Binding a greasy helical face on a deazaflavin-dependent nitroreductase

A surface that mixes exposed hydrophobic side chains with positive charge poses two problems at once. A binder has to cover the greasy groups closely enough to exclude water, while leaving the charged groups either solvated or paired. The target here, a deazaflavin-dependent nitroreductase from Actinomycetes, presented such a surface: helices rich in aromatic residues and leucine, bordered by arginines, with a basic loop nearby.

Target sequence: MADKQSDVPLRLTGRFNHFASTRLGPVTRFYARLHGRLYTRFGGSRFTTLEGKPVFRLTVPGRKSGEPRPVMLMLIRDGDDLLVCGSNGGNPGAPNWWKNLMAAGTAQVQVGPETWPVAVRLVEDEVEYDRHWRTLVAGYPNFATYQALSPRRFPIAVLRRTE

Starting binder sequence: SEAEIYDEATEDKGRRTFALAAQARSVAEKIEAYFRELSKFLAQIPSGDDRAEFAEIVLESFLEFLEEILPGRSLLRGGDDDD

Modelled complex:
């Protein structure tokens, strides 16, 4: 029957987000920075969602500067672990935070009022990848739209608390 | 680049005028979009002393935004933070 099941229809919000990332890049970057700064200061009770979905703050040492580089990501759990995806809104190439994350192998996460370190594991097994992809899309359906708009397969990593 | 498209004042003047207007329209659209996104945070403005800190964060964010979208201003911020 269908080639790959009626994959999730392309969502209008996902198409808009992809368009915005390519045409309104400065706006999306500074929105993310503003949200992140507000979340860092007030994230115990305020500024905890994006598009109605929960978010968290990831801080990674910059691979060139060594400076802390924060980013706001969708909060998607797998048990006690967090799942992250280097989709870059469907744009070519991995986002800078992903490259920093792979280079460092460790990061700090803030979820609400709590902050803790994590170790990073790239998902390489296909069965594990497919399971985590489904979890990611269930938590944020626009990932499926981004994937449909992108020729590259998005990398997935597991963030595990180390203390 | 300093390669602002240098046009002769003759038959290409219309193109320079049109290009400038398009650039201005693009900047205006980005500013409007910025404030539209900012408005999503206004329902959560903190009270008391935290309002001043909220305002400082917003102001700093807006100034950084202007640096990125205005032609020629990126030189004041230095290079790309692709790190």
């Amino acid at each position: 029957m269908a080639d790959k099941q009626s994959d999730v229809p392309l969502r209008l919000t996902g198409r808009f987000n992809h368009f915005a990332s390519t045409r309104l890049g400065p706006v999306t970057r500074f929105y993310a920075r503003l949200h992140g700064r507000l979340y860092t200061r007030f994230g115990g009770s305020r500024f905890t969602t994006l598009e109605g979905k929960p978010v968290f703050r990831l801080t990674v040492p910059g691979r060139k500067s060594g400076e802390p580089r924060p980013v706001m990501l969708m909060l998607i759990r797998d048990g006690d672990d967090l799942l992250v995806c280097g989709s870059n809104g469907g744009n070519p190439g991995a986002p800078n935070w992903w490259k920093n994350l792979m280079a460092a192998g460790t990061a700090q996460v803030q979820v609400g009022p709590e902050t803790w370190p994590v170790a990073v594991r790239l998902v390489e097994d296909e069965v594990e990848y497919d399971r985590h992809w489904r979890t990611l899309v269930a938590g944020y359906p626009n990932f499926a739209t981004y994937q449909a708009l992108s020729p590259r397969r998005f990398p997935i990593a597991v963030l595990r608390r180390t203390e | 680049s300093e390669a602002e498209i240098y046009d002769e004042a003759t038959e290409d003047k219309g193109r320079r005028t049109f290009a400038l207007a398009a650039q201005a329209r693009s900047v205006a659209e980005k500013i409007e979009a910025y404030f539209r996104e900012l408005s999503k945070f206004l329902a959560q403005i903190p009270s008391g002393d935290d309002r001043a800190e909220f305002a400082e964060i917003v102001l700093e964010s807006f100034l950084e935004f202007l640096e990125e979208i205005l032609p020629g201003r990126s030189l004041l911020r230095g290079g790309d933070d692709d790190d």

All structures and binding outcomes below were computed rather than measured, and experiments might disagree with them.

The binder had 83 residues, forming three helices and an acidic tail. Its F41, on helix 2, lay against target Y31, L34, H35, L38 and F47. Helix 3 extended the hydrophobic contact through F54, I57 and F65, and in the tail D82 and D83 formed salt bridges with target K64 and R69, respectively. Each mutant was made from, and compared with, the baseline, meaning the best design up to that point. All substitutions were in the binder.

F54→I was likely a setback. In helix 3, the phenylalanine had rested against target L38, F42 and F47, and the mutant could not be placed reliably on the target. Isoleucine is smaller and has no ring, so it may have filled this patch less well in the starting arrangement. The baseline was unchanged.

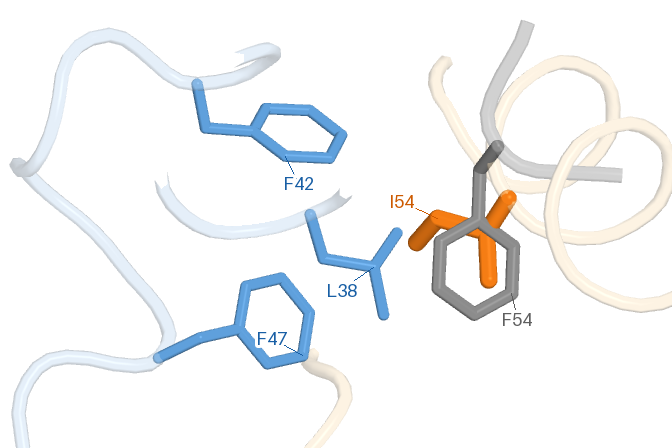
F54→I beside target L38, F42 and F47, with the old side chain in gray, the new one in orange and target residues in blue. Each close-up shows one of several predicted models, with close polar atoms joined by dashes; a bond that most other predictions lack is treated as absent in the text.

The predicted binding outcome for T10→F, with the baseline as the point of comparison, was a wash. Neither side chain at this helix 1 position made lasting contact with the target, although the backbone of binder D80 picked up a hydrogen bond to target R69. A hydrophobic ring presumably offered little while it had no target surface to cover. The starting design remained the baseline.

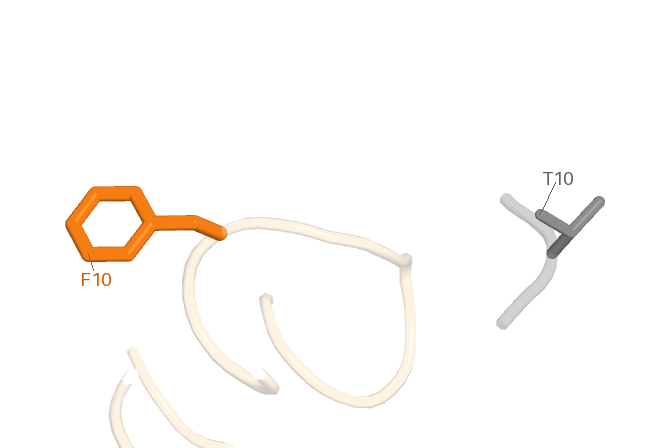
T10→F, with the old binder laid onto the new pose and no target residue near enough to draw.

It seemed that S61→R left predicted affinity for the target lower. The small serine in helix 3 had sat against target L34, and the arginine mutant had no dependable bound arrangement. A long cation probably crowded this spot and may have been repelled by nearby target arginines. It was set aside.

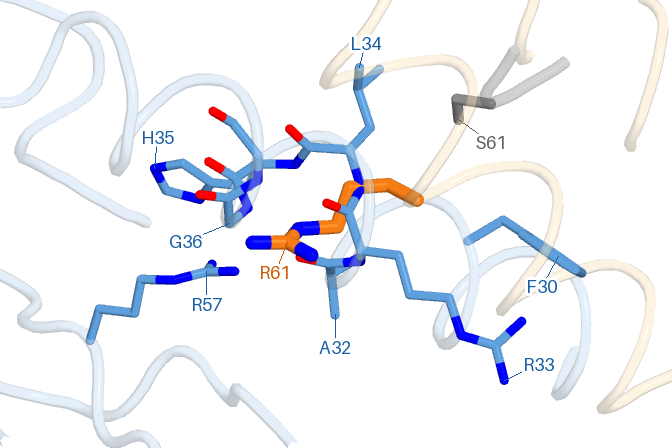
S61→R laid onto the earlier pose, among target residues including F30, R33, L34 and R37.

Y34→E + E64→D + F65→L, when placed in the baseline, appeared unfavorable to modelled binding. Binder Y34, on helix 2, had only grazed target V27, and E64, on helix 3, had no regular partner, but its neighbor F65 had covered target P26, V27 and F30. No convincing complex emerged. Either the lost ring at 65 or the new charge at 34 could have been responsible, and none of the three was kept.

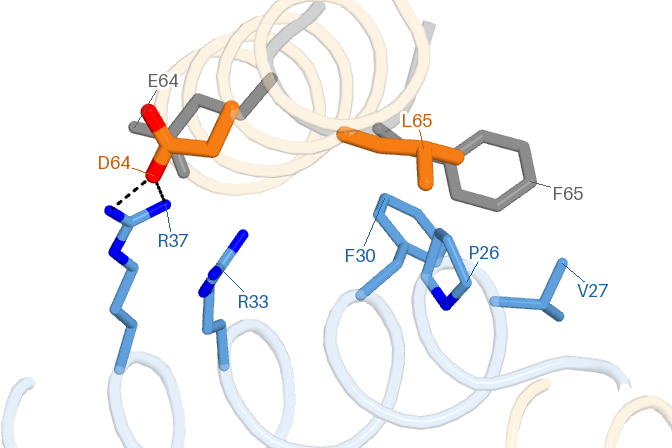
F65→L and E64→D with target P26, V27, F30, R33 and R37.

With F54→W installed, the design was expected to be an inferior binder. The contacts with target L38, F42 and F47 gave way to an uncertain placement. Since a larger and a smaller side chain had both done worse, the starting arrangement seemed to suit the shape of phenylalanine, which stayed in the baseline.

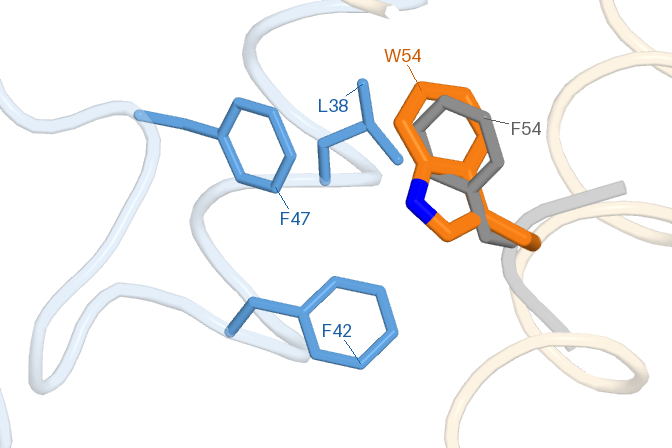
F54→W laid onto the earlier pose, beside target L38, F42 and F47.

P46→W + F65→I + D81→W was likely a step backward. Binder P46, in the loop between helices 2 and 3, had touched target F42 and R46. F65 had covered the patch around target V27, and D81 in the tail had brushed target N96. The mutant lacked a trustworthy pose and was dropped. Losing a loop-stiffening proline or the ring at 65 might explain this, but their effects could not be separated.

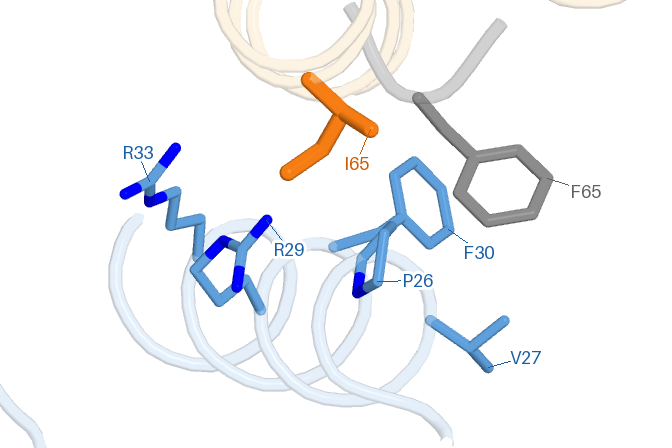
F65→I with target P26, V27, R29, F30 and R33.

Against the baseline, the computed binding outcome for T10→F + Y34→L + F54→I was a large gain. The binder shifted on the target and brought helix 1 into the interface. F10 now nestled among target Y31, L34, H35, L38 and F47. Binder L34 met target F30 and Y31, while I54 retained the old partners, target L38, F42 and F47. On helix 1, Y6 also reached target R46 and F47, and D7 hydrogen-bonded to the backbone of target F47. In exchange, binder K30 and A33 left target V27, and binder E37 left target Y31.

Alone, T10→F had been neutral and F54→I harmful, so the value of a side chain evidently depended on its surroundings. Y34→L may have permitted the shift, but it was never tested alone, and the credit belonged to the combination. All three substitutions entered the baseline.

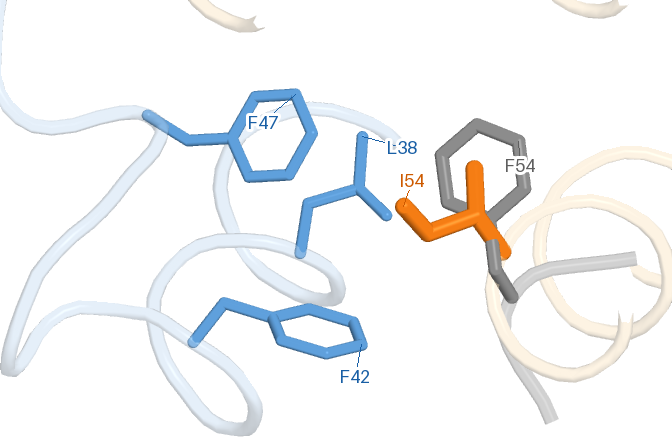
F54→I with target L38, F42 and F47.

F62→A appeared to leave predicted affinity far lower. Both side chains at this helix 3 position only skimmed target F30, so direct contact did not explain the result. Elsewhere, binder Y6 lost its packing against target R46 and F47, and F10 its packing against target Y31. The ring at 62 may have supported the helical bundle and so held helix 1 in position. F62 was retained.

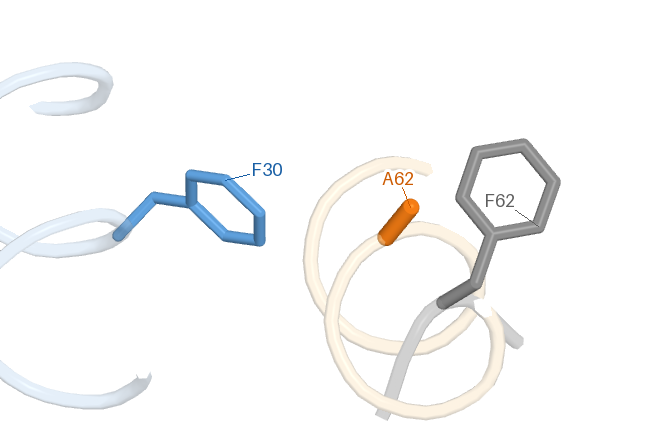
F62→A beside target F30.

Introduced into the baseline, Y6→F + F62→M + D83→G seemed strongly unfavorable to computed binding. Without its hydroxyl, residue 6 lost a hydrogen bond to target R46 and touched only target F47. M62 did lie against target F30. At the tail's end, D83 had hydrogen-bonded to target K64, S65 and N100 and formed a salt bridge with target R69, whereas glycine made only glancing contacts. New salt bridges from binder D7 and D49 to target R46 did not compensate. Releasing the tail was a plausible cause, though not an isolated one, and the mutant was discarded.

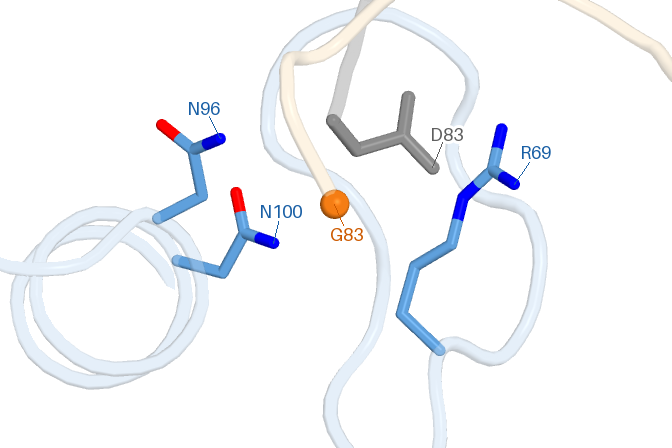
D83→G, with the old binder laid onto the new pose, near target R69, N96 and N100.

Carrying K13→F, the design was predicted to be a superior binder. The helix 1 lysine had scarcely reached target Y31, but phenylalanine packed against both F30 and Y31 of the target. Replacing a flexible cation with a ring probably covered this aromatic pair better. Binder E2 gained a salt bridge to target R46, and D7 and the F10 backbone gained hydrogen bonds to target T48 and Y31, respectively, while binder T17 and L34 gave up contact with target Y31. This mutant became the baseline.

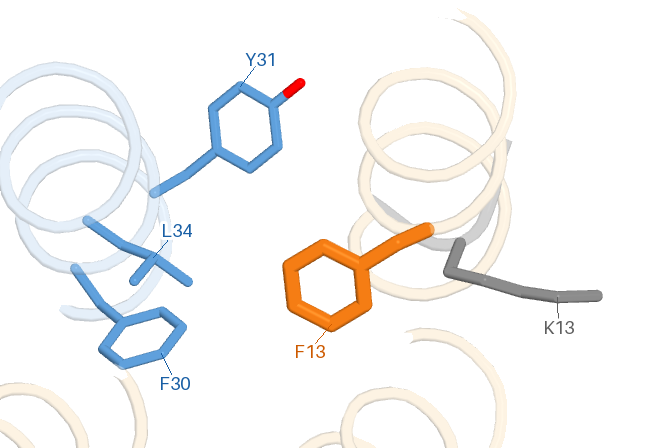
K13→F with target F30, Y31 and L34.

T17→Y + L34→D + I57→Y was likely a major setback. Binder T17, on helix 1, had lain at the edge of target V27, binder L34 against target F30, and I57 against target R37, L38 and R41. No reliable complex was obtained. A carboxylate would be costly to bury beside a phenylalanine, and either tyrosine may have been too bulky. The baseline stood.

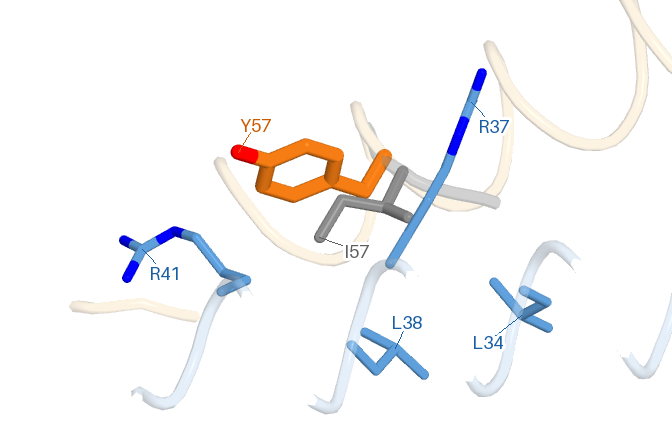
I57→Y with target L34, R37, L38 and R41.

Relative to the baseline, the predicted binding outcome for D7→N + F18→Y + L34→H was a large loss. D7 had hydrogen-bonded to the target loop at F47 and T48. Farther along helix 1, F18 had been surrounded by target F16, A20, V27, T28 and Y31. The mutant found no well-defined pose and was not kept. Asparagine may have weakened the loop bonds, while the other substitutions put polar groups into largely greasy surroundings.

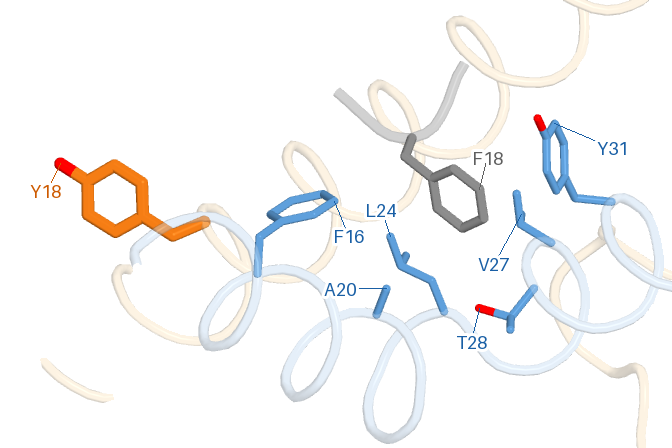
F18→Y laid onto the earlier pose, among target F16, A20, L24, V27, T28 and Y31.

It seemed that E11→K left modelled affinity lower. From helix 1, the glutamate had hydrogen-bonded to target T49 and to the backbone of target E51 and G52, while resting on target L50 and E51. Lysine lost all of this and merely brushed target Y31. A carboxylate accepts hydrogen bonds from backbone amides, which an ammonium group cannot do, and this probably explained the loss. E11 stayed.

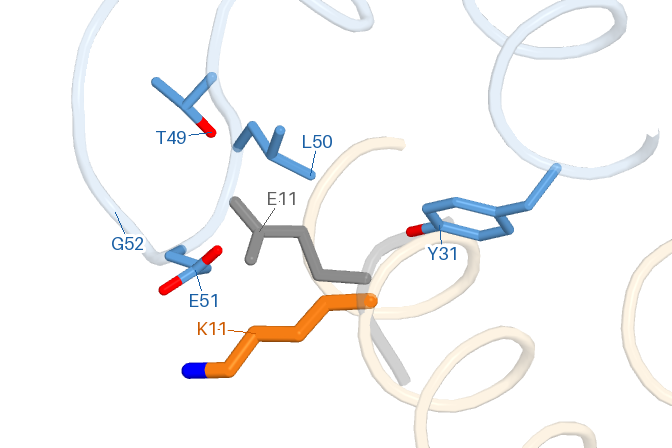
E11→K with target Y31, T49, L50, E51 and G52.

A22→W, when placed in the baseline, appeared inconsequential for predicted binding. The helix 1 alanine had touched only target F16. Tryptophan also reached target F19, A20, R23 and L24, with a backbone hydrogen bond to that arginine. However, binder F18 lost target A20, and D83 lost a backbone hydrogen bond to target R69. The gains and losses may have cancelled, and the wider contact alone was no guide to the outcome. The baseline kept A22.

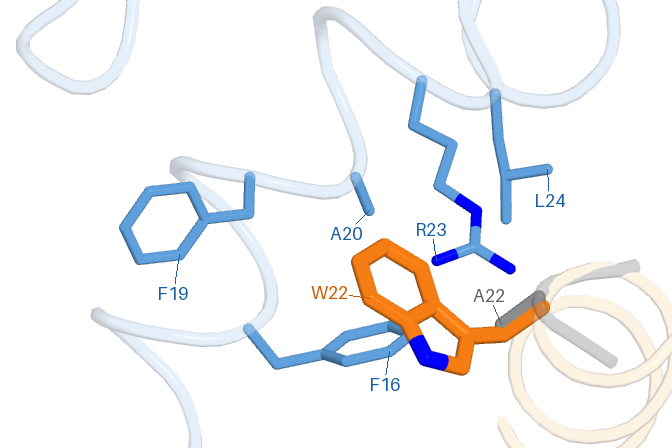
A22→W with target F16, F19, A20, R23 and L24.

With Y6→L + F18→W + E64→K installed, the design was expected to bind less well. L6 still lay against target R46 and F47, but W18 kept only target T28 from the pocket that phenylalanine had occupied. E64 had by this stage formed a salt bridge with target R37, and lysine put a like charge there instead. Poor fit and repulsion could both have contributed, and the mutant was not carried forward.

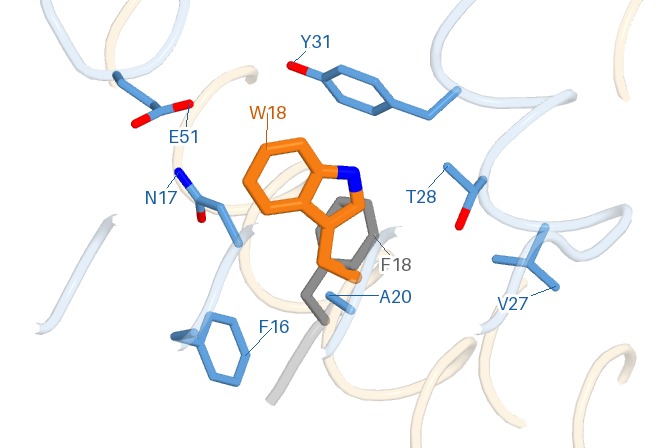
F18→W among target residues including F16, A20, V27, T28 and Y31.

F18→K + I57→S + F65→L was likely a severe setback. K18 held on to target F16 alone, and L65 lost target V27. S57 still touched target R37 and L38, but traded packing on target R41 for a hydrogen bond. Binder E53 and E56 made new polar contacts with that same arginine, yet these apparently could not repay the hydrophobic surface removed at three positions. The baseline was retained.

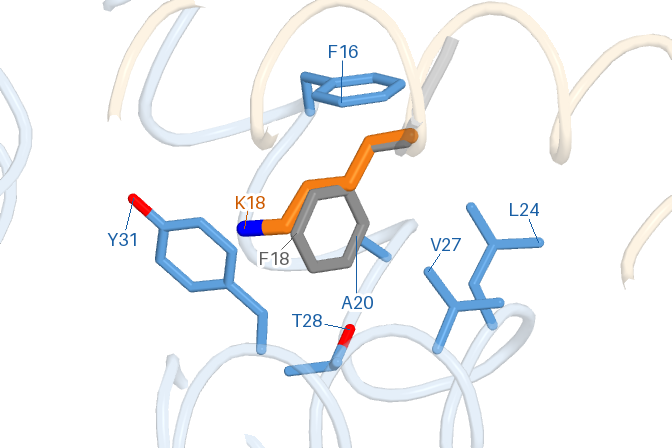
F18→K with target F16, A20, L24, V27, T28 and Y31.

The best design overall carried T10→F + K13→F + Y34→L + F54→I. It was predicted to bind far better than the start, with a confidently modelled interface.

Final binder sequence: SEAEIYDEAFEDFGRRTFALAAQARSVAEKIEALFRELSKFLAQIPSGDDRAEIAEIVLESFLEFLEEILPGRSLLRGGDDDD

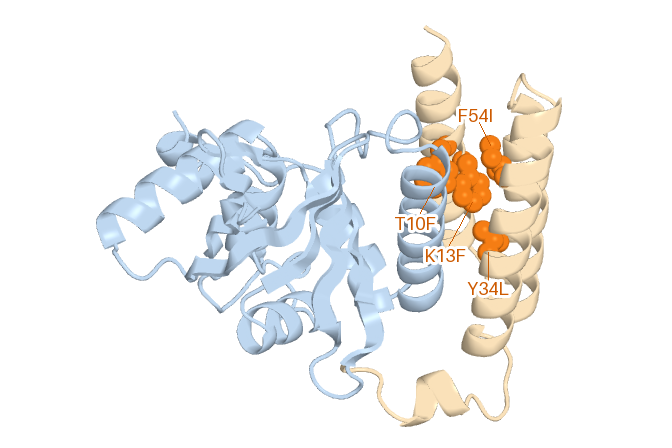
The whole final complex, with the target in pale blue, the binder in pale orange and the side chains that differ from the start as orange spheres.

The predictions favored a binder that covered the target's hydrophobic face with all three helices. Phenylalanines at binder positions 10, 13, 18 and 65 surrounded the region around target V27, F30 and Y31, supported by leucine at binder position 34. Binder F41, I54 and I57 covered target L38 and its neighbors, although isoleucine at 54 fared well only in company with F10 and L34. Of these residues, F13 had the clearest individual evidence, since most others were changed in groups or left untested. Binder F62 mattered despite little direct contact.

Around that center, the predictions favored acidic binder side chains: D7 and E11 for the target loop from F47 to G52, E2, E64 and E68 for the flanking arginines, and D82 and D83 for the basic loop. They disfavored lysine at binder position 11, alanine at 62 and, in the starting arrangement, arginine at 61 or tryptophan at 54. Less directly, the grouped substitutions argued against polar residues at 34, a positive charge at 64, replacing F18, I57 or F65, and removing the terminal aspartate.